Biochemist: An arginine on the target, a helix-turn-helix domain-containing protein from Eubacteriales, sits between both chains of our antibody Fv.

The target: MQPYSDVLSVAEASRFTGYHHNTLTNWCHNGYIRYFEISGGYMIPKSCLLNFLLSPHILDNYRPSKKLVDLAKEFSRQGKSTKKPTAK

The starting Fv: VH: EVQLVESGAEVKKPGSSVKVSCMASGGTFSNFVFSWVRQAPGQGLEWMGGILPKSGKINYAQKFQGRVTITADASTSTVYMELSSLRSEDTAVYYCARDPGDDRFVQIALPMGVWGQGTTVTVSS VL: QSALTQPASLSGSPGQSITISCSGSSSGGFYPPYVSWYQQHPGKAPKLIIYDVSNRPSGVSDRLSGSKSGTTASLTISGLQAEDEADYYCSSPAKKNTLVFGGGTKLTVL

Here is the predicted structure of the unmutated complex.
Amino acid sequence: MQPYSDVLSVAEASRFTGYHHNTLTNWCHNGYIRYFEISGGYMIPKSCLLNFLLSPHILDNYRPSKKLVDLAKEFSRQGKSTKKPTAK
Amino acid sequence: EVQLVESGAEVKKPGSSVKVSCMASGGTFSNFVFSWVRQAPGQGLEWMGGILPKSGKINYAQKFQGRVTITADASTSTVYMELSSLRSEDTAVYYCARDPGDDRFVQIALPMGVWGQGTTVTVSS
Amino acid sequence: QSALTQPASLSGSPGQSITISCSGSSSGGFYPPYVSWYQQHPGKAPKLIIYDVSNRPSGVSDRLSGSKSGTTASLTISGLQAEDEADYYCSSPAKKNTLVFGGGTKLTVL
């Protein structure tokens, strides 16, 4: 069982971010975005996607909308991250 | 708790091959990424490659592509690394490592949370 | 040459704080997405101390913290103790789902 409660398919991530699904899949394939494989599809934790949007790779090369950048910054400021609960 | 137990030290001649084993105990095997990392005397860490046994996904560092083969045997919970065409500069400690184990990500490029104690491979003429 | 640059050595006195940097190359286009840090004492295997920029594994002291700004990740060790004397390596995913390590930093506690 994966520990993340808010997981997006590639299609959902595409709608959420406005990026084409090929771009998202390429980012996953190259190791920039952490992801799971479930039933032959990619599932991306929303927290991993939002934290990646603040990387210089994205900011310098893909020029995300200000609204999306601001959303990712607000997510990070609230203490939400890719971090999981420490193992029990 | 998971532990990684590596095979014993090896002394090899140039041009030969070495195969190091890494047995995982105390946890599940197939859903974890296992990596091989080496360290030559007095030098830094060098990632060689990794494997996710459940999917069979394997990646190698470009430097070792063509000389390294990483395999896994789920029935014995063992990962292997074979390095061929050995040279004196392959003298190093070879570590196996496993990801921390709770995210189930499918990439090879994950942090290494559990480490074996290392296998010394000496290549001398 | 490594895509991740670390200072070769640093020193500090007991009780001080020290920060070890790990930089990707902006001229080479490498922006490390998930920097992790390893501590290695002489003769021992490396130990994961920080993963994915700022996460501490269970059992790692809260004196150790990680952060990232731009292409540079930082490991900060507060309240330096003799046991912190070790080699420190950063790592990050690289292209084609591979990993790279920085060259390592030898930390001396004087």

How is it held?

Structural biologist: Every structure and outcome here is computed from modeled complexes, not measured. Numbering runs sequentially along each chain, and residues without VH or VL are the target's. Arg34 forms a salt bridge with VL Asp52, while CDR-H3 lies along Arg34 to Glu37. This design is our first reference.

Biochemist: What do VH F105G and L110M do?

Structural biologist: Predicted binding is weaker, with no reliable pose. VH Phe105 normally touches Tyr4, Arg34, Tyr35, Phe36 and Pro45, and VH Leu110 rests against Arg34. Losing the ring plausibly empties that patch, though the swaps aren't separated.

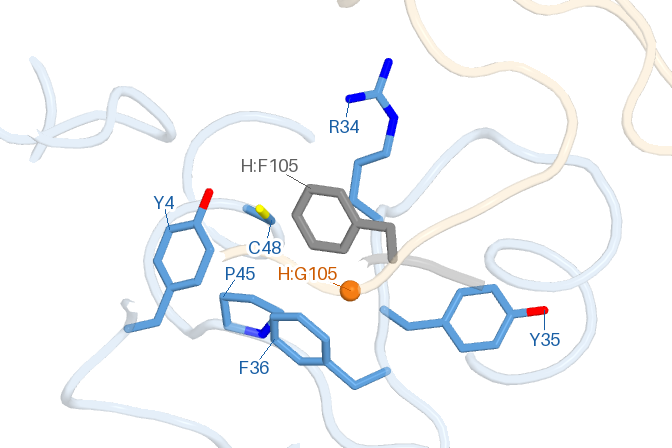
VH F105G overlaid on the reference pose near Tyr35, Phe36 and Pro45, with the old side chain gray, the new orange and target residues blue. These views use one predicted model apiece and draw its polar contacts as dashes; the text counts only contacts that most of the models share.

Biochemist: And VH F105V with VL Y34D, D52Y and N55A?

Structural biologist: The variant underperforms in silico and finds no dependable pose. It shrinks VH Phe105 and removes both the salt bridge to Arg34 and VL Tyr34's packing there. Any of these could matter.

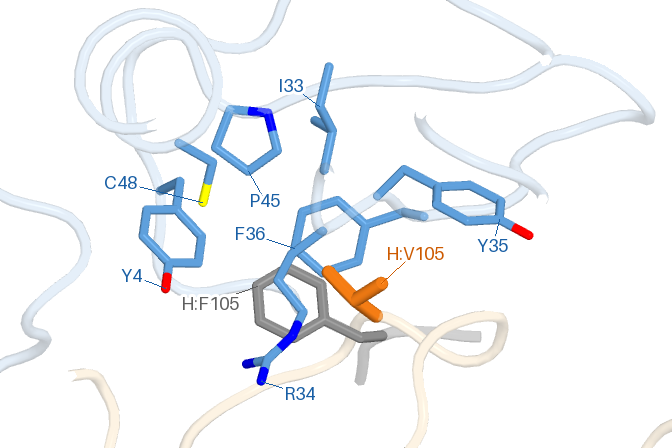
VH F105V overlaid on the reference pose near Arg34, Phe36 and Pro45.

Biochemist: VH K57I with VL N97V?

Structural biologist: Predicted affinity decreases, and the placement is uncertain. Isoleucine cannot replace VH Lys57's salt bridge to Glu37 in CDR-H2, while valine removes a CDR-L3 amide that grazes His29 and Asn30.

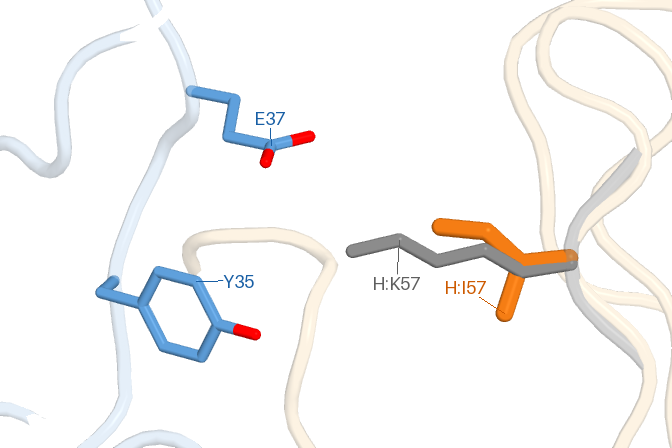
VH K57I overlaid on the reference pose near Tyr35 and Glu37.

Biochemist: What about VH D102E and Q107N with VL P93V?

Structural biologist: That comes out ahead in the prediction and becomes the reference. VH Asn107 keeps glutamine's hydrogen bond to the Ile33 backbone and adds one to Tyr35's, so the shorter amide may fit better. VL Val93 packs against Gly31 and Tyr32, where proline made only glancing contact. VH Glu102 merely brushes Lys84. The credit can't be divided.

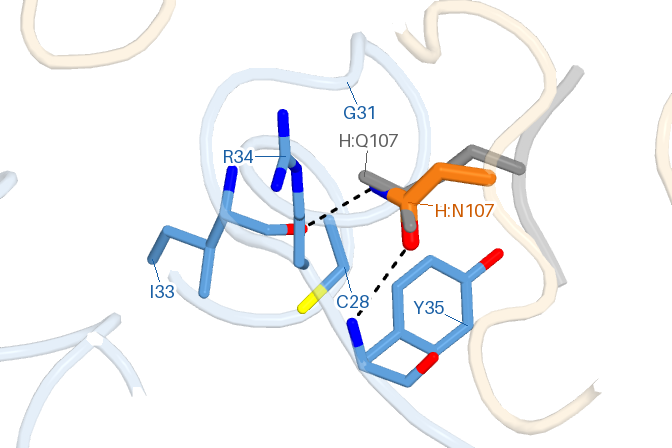
VH Q107N beside Ile33, Arg34 and Tyr35.

Biochemist: VH N107Y with VL Y31H?

Structural biologist: Predicted binding is much weaker, without a trustworthy pose. Tyrosine is probably too bulky to reproduce VH Asn107's backbone hydrogen bonds, and the CDR-L1 ring against His57 changes too.

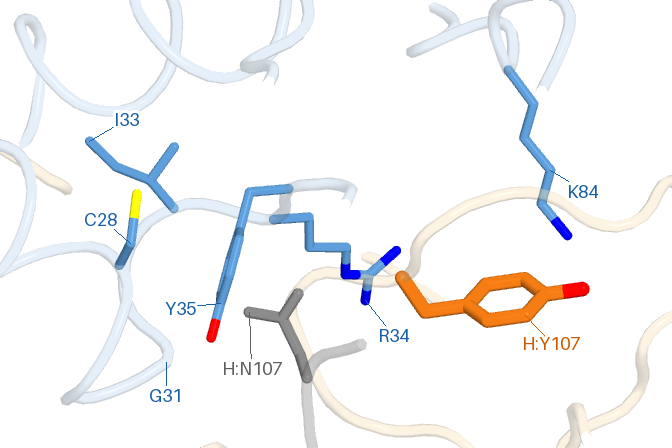
VH N107Y overlaid on the reference pose near Ile33 and Tyr35.

Biochemist: VH R104W with VL V93N?

Structural biologist: They are computed to be very unfavorable, and no clear pose emerges. VH Arg104 only skims the target, but tryptophan could crowd it. Asparagine puts a polar group where VL Val93 meets Gly31 and Tyr32.

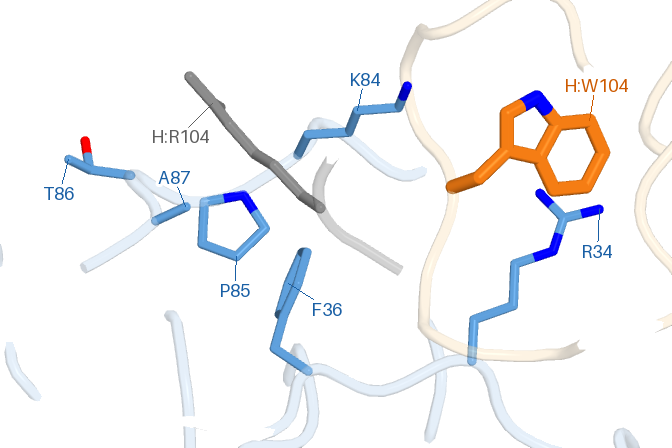
VH R104W overlaid on the reference pose near Phe36 and Ala87.

Biochemist: How do VH V106L and VL Y31F fare?

Structural biologist: Predicted affinity increases, giving a new reference. VH Leu106 keeps the main-chain hydrogen bond with Tyr35 and trades packing on Glu37 for Phe36 and Tyr42. VL Phe31 adds Pro56 to tyrosine's His57 contact. Both changes suggest better nonpolar packing.

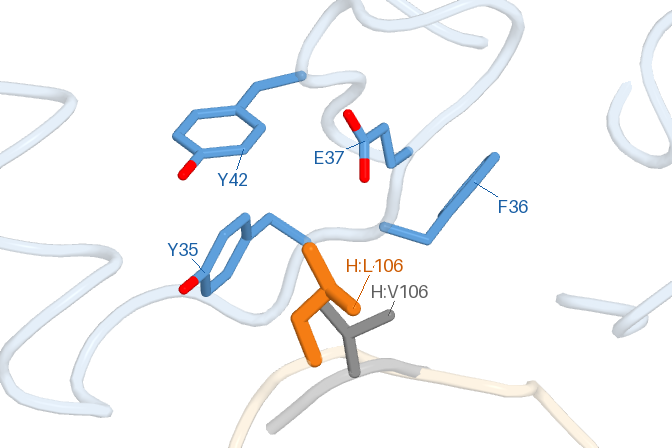
VH V106L beside Tyr35, Phe36 and Tyr42.

Biochemist: VH L52I, G101T and D103N, plus VL K96G?

Structural biologist: This variant outperforms in silico and takes over as reference. The swapped residues' contacts don't explain why: none of the new VH residues touches the target steadily, VH Asp103's contact with Pro85 goes, and VL Gly96 keeps lysine's backbone hydrogen bond to Asn30. VL Phe30 gains Tyr32 and Phe52, so the effect may be indirect.

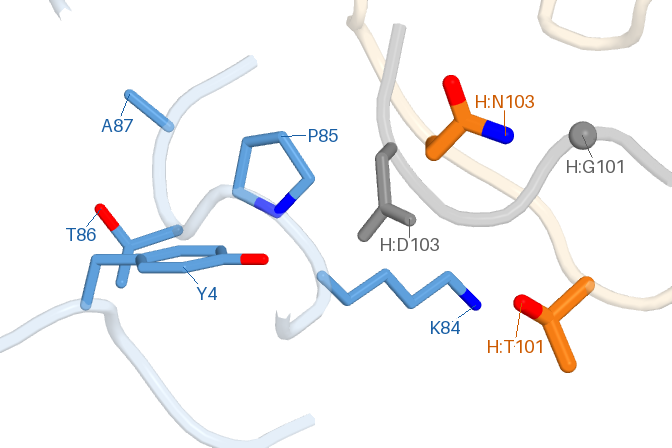
VH D103N and G101T near Lys84, Pro85 and Ala87.

Biochemist: VH L110I with VL P33I and V93Y?

Structural biologist: They come out far behind in the prediction. VH Ile110 loosens leucine's packing on Arg34, and VL Ile33 loses proline's contacts with Asn51 and Phe52. VL Tyr93 adds a hydrogen bond to the Asn30 backbone, but the pose shifts and CDR-L1 loses packing on Tyr32.

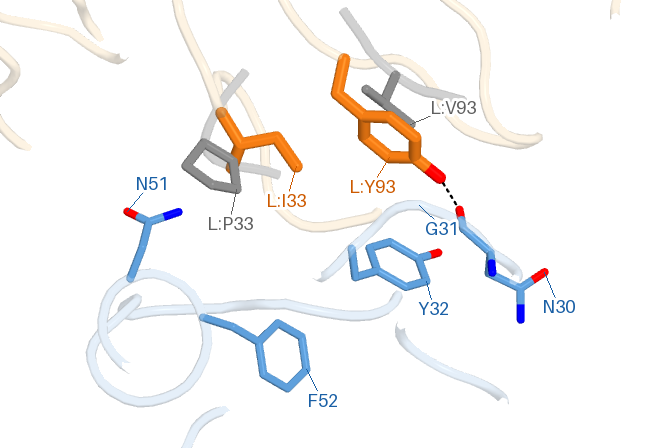
VL V93Y and P33I near Asn30, Tyr32 and Asn51.

Biochemist: VH I108F with VL P33N?

Structural biologist: Predicted binding is stronger, so this is now the reference. VL Asn33 gives up Phe52 but hydrogen-bonds to the Asn51 backbone, which proline cannot do. VH Asn107 and VL Tyr34 gain bonds to the Gly31 and Arg34 backbones, respectively. VH residue 108 has no steady contact before or after, though it could shape its loop.

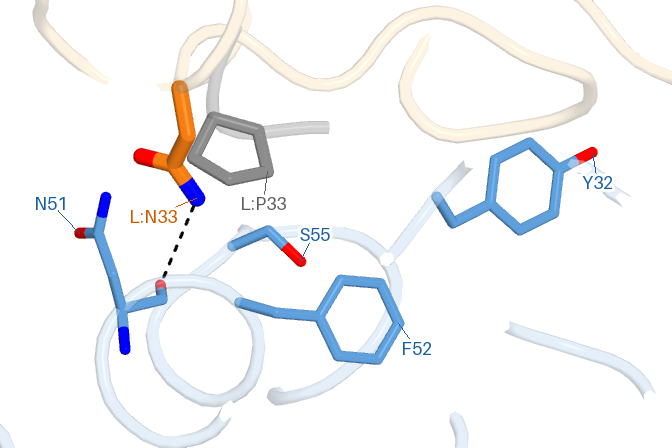
VL P33N beside Asn51 and Phe52.

Biochemist: What if VL F31Y and N33P restore the starting residues?

Structural biologist: Predicted affinity decreases. The pose moves, and proline loses the Asn51 hydrogen bond. VL Phe31 nestles among Tyr32, Phe52, Ser55 and His57, whereas tyrosine only grazes Pro56; its hydroxyl may fit poorly there.

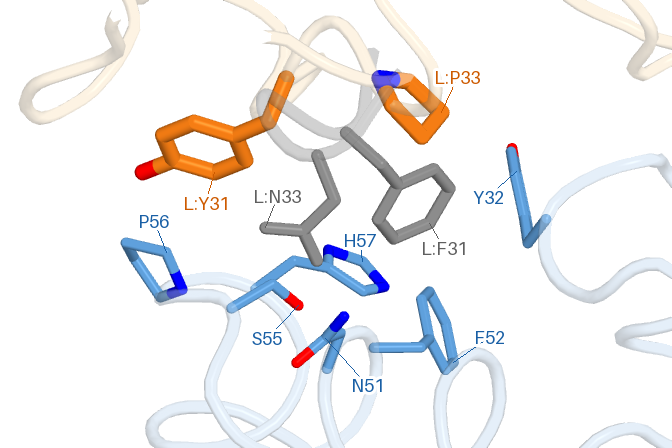
VL F31Y and N33P near Asn51, Phe52 and His57.

Biochemist: VH L106V with L110M?

Structural biologist: Predicted binding is about the same, and the reference stands. Valine trades Phe36 for Glu37 but keeps the main-chain bond with Tyr35, which may matter more than side-chain length. Methionine covers Arg34 as leucine does.

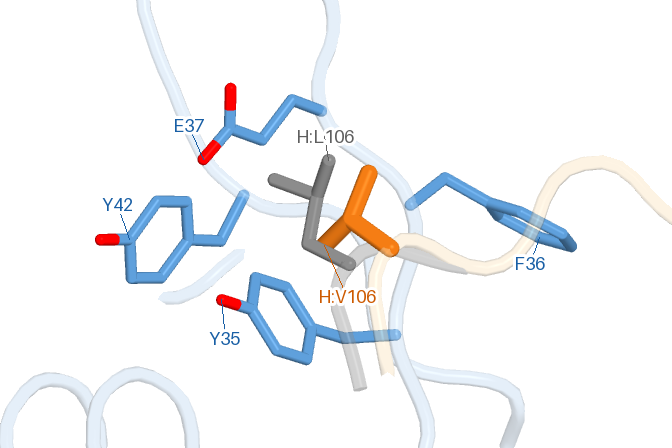
VH L106V beside Tyr35, Phe36 and Glu37.

Biochemist: VL A94G with N97H?

Structural biologist: The pair underperforms in silico. Glycine drops alanine's faint contacts. Histidine bonds to the His29 backbone, but the bonds from VL Asn97 and Gly96 to Asn30 disappear, as does VH Asn107's to Gly31. The larger ring may disturb this turn.

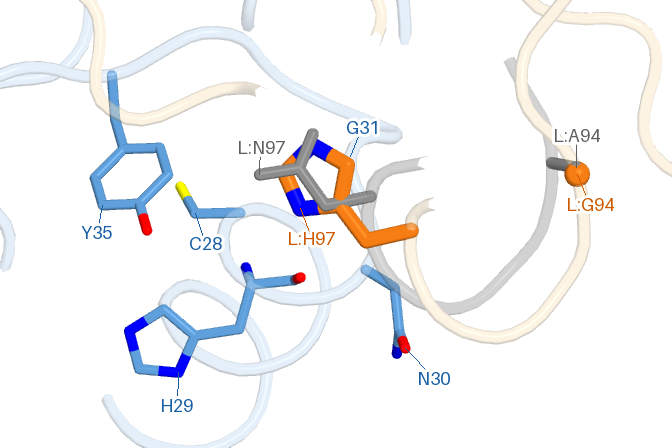
VL N97H and A94G near His29, Asn30 and Gly31.

Biochemist: VH P111Q with VL G96E and N97E?

Structural biologist: Predicted affinity falls sharply, with no credible pose. The glutamates bring negative charge to the stretch that bonds to Asn30, and replacing VH Pro111, which skims Arg34, could loosen CDR-H3.

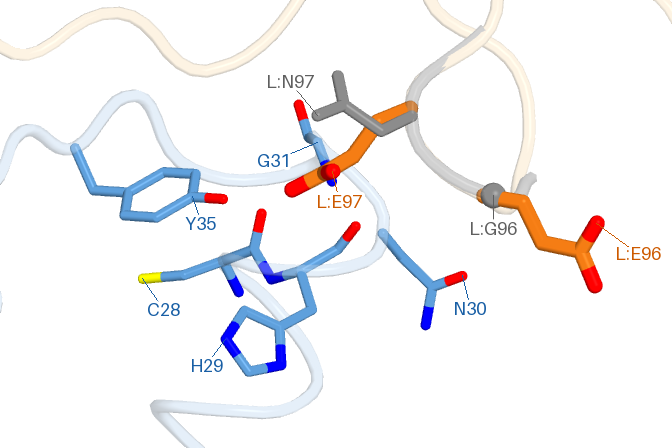
VL N97E and G96E overlaid on the reference pose near Asn30 and Gly31.

Biochemist: VH L110M with VL P32G?

Structural biologist: They come out level in the prediction, leaving the reference in place. Methionine again packs against Arg34. Glycine forfeits VL Pro32's contact with Pro56, apparently at little cost.

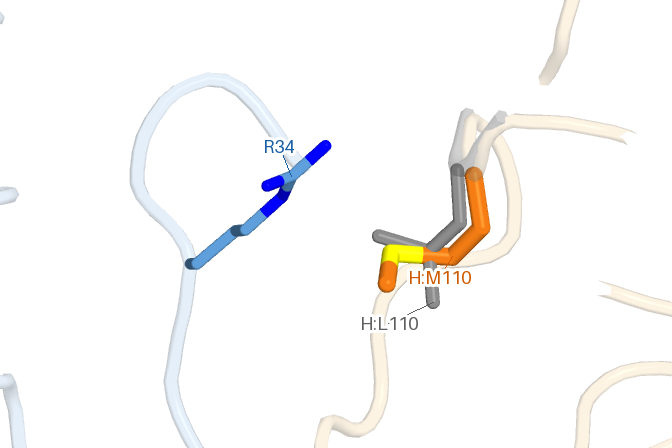
VH L110M beside Arg34.

Biochemist: VL S27A with G96R?

Structural biologist: The computed effect is roughly neutral, so neither is kept. VL Ser27 only brushes His57, and alanine lets go. Arginine bonds to Asn30 through its backbone, just as glycine and lysine do, which may explain the tolerance.

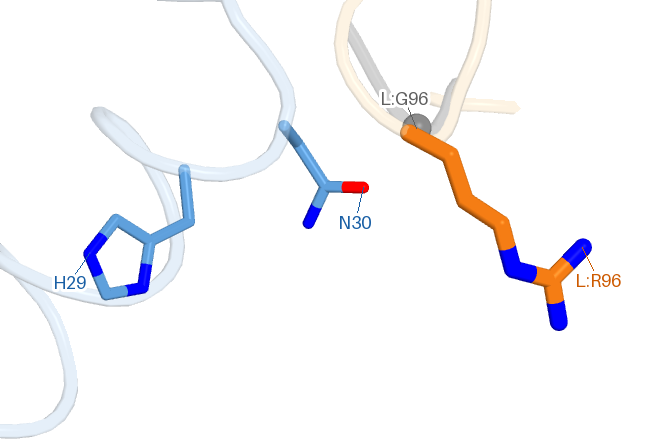
VL G96R beside His29 and Asn30.

Biochemist: VH R104Y with VL D52W?

Structural biologist: They are computed to be strongly unfavorable, and the pose is unresolved. Tryptophan abolishes the salt bridge to Arg34, a plausible cause, but tyrosine also replaces VH Arg104 against Ala87.

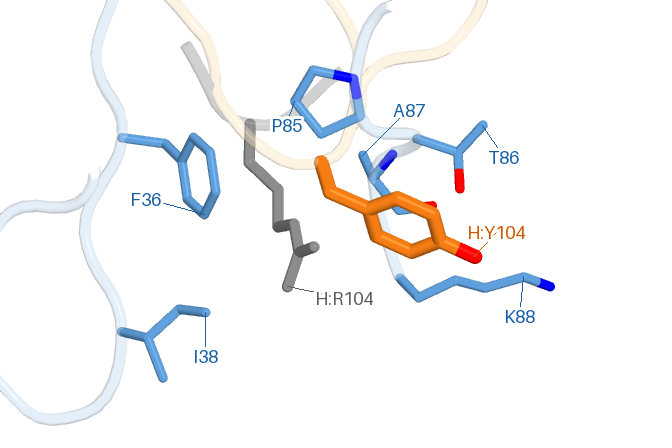
VH R104Y overlaid on the reference pose near Phe36 and Ala87.

Biochemist: Which design is best overall?

Structural biologist: The current reference, with a confidently modeled interface and far stronger predicted binding than the start. It carries VH L52I, G101T, D102E, D103N, V106L, Q107N and I108F, and VL Y31F, P33N, P93V and K96G.

Its sequence: VH: EVQLVESGAEVKKPGSSVKVSCMASGGTFSNFVFSWVRQAPGQGLEWMGGIIPKSGKINYAQKFQGRVTITADASTSTVYMELSSLRSEDTAVYYCARDPTENRFLNFALPMGVWGQGTTVTVSS VL: QSALTQPASLSGSPGQSITISCSGSSSGGFFPNYVSWYQQHPGKAPKLIIYDVSNRPSGVSDRLSGSKSGTTASLTISGLQAEDEADYYCSSVAKGNTLVFGGGTKLTVL

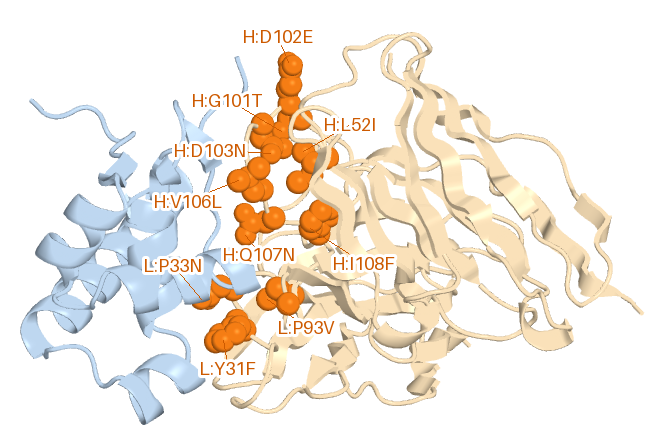
The final complex, with the target pale blue, the binder pale orange and side chains that differ from the start as orange spheres.

Biochemist: So what does this target want?

Structural biologist: The predictions favor surrounding Arg34 with an acid at VL 52, tyrosine at VL 34 and leucine or methionine at VH 110. Along the neighboring strand, they favor phenylalanine at VH 105, leucine or valine at VH 106, and asparagine at VH 107 to bond with exposed backbone. Phenylalanine at VL 31 suits the patch around Phe52 and His57, asparagine at VL 33 and 97 suits Asn51 and Asn30, and compact valine at VL 93 suits Gly31 and Tyr32.

They disfavor variants that shrink VH 105, remove the acid at VL 52, put aromatics at VH 104 or 107, or replace VL Asn97. Because the swaps always come in groups, each of these preferences is an inference.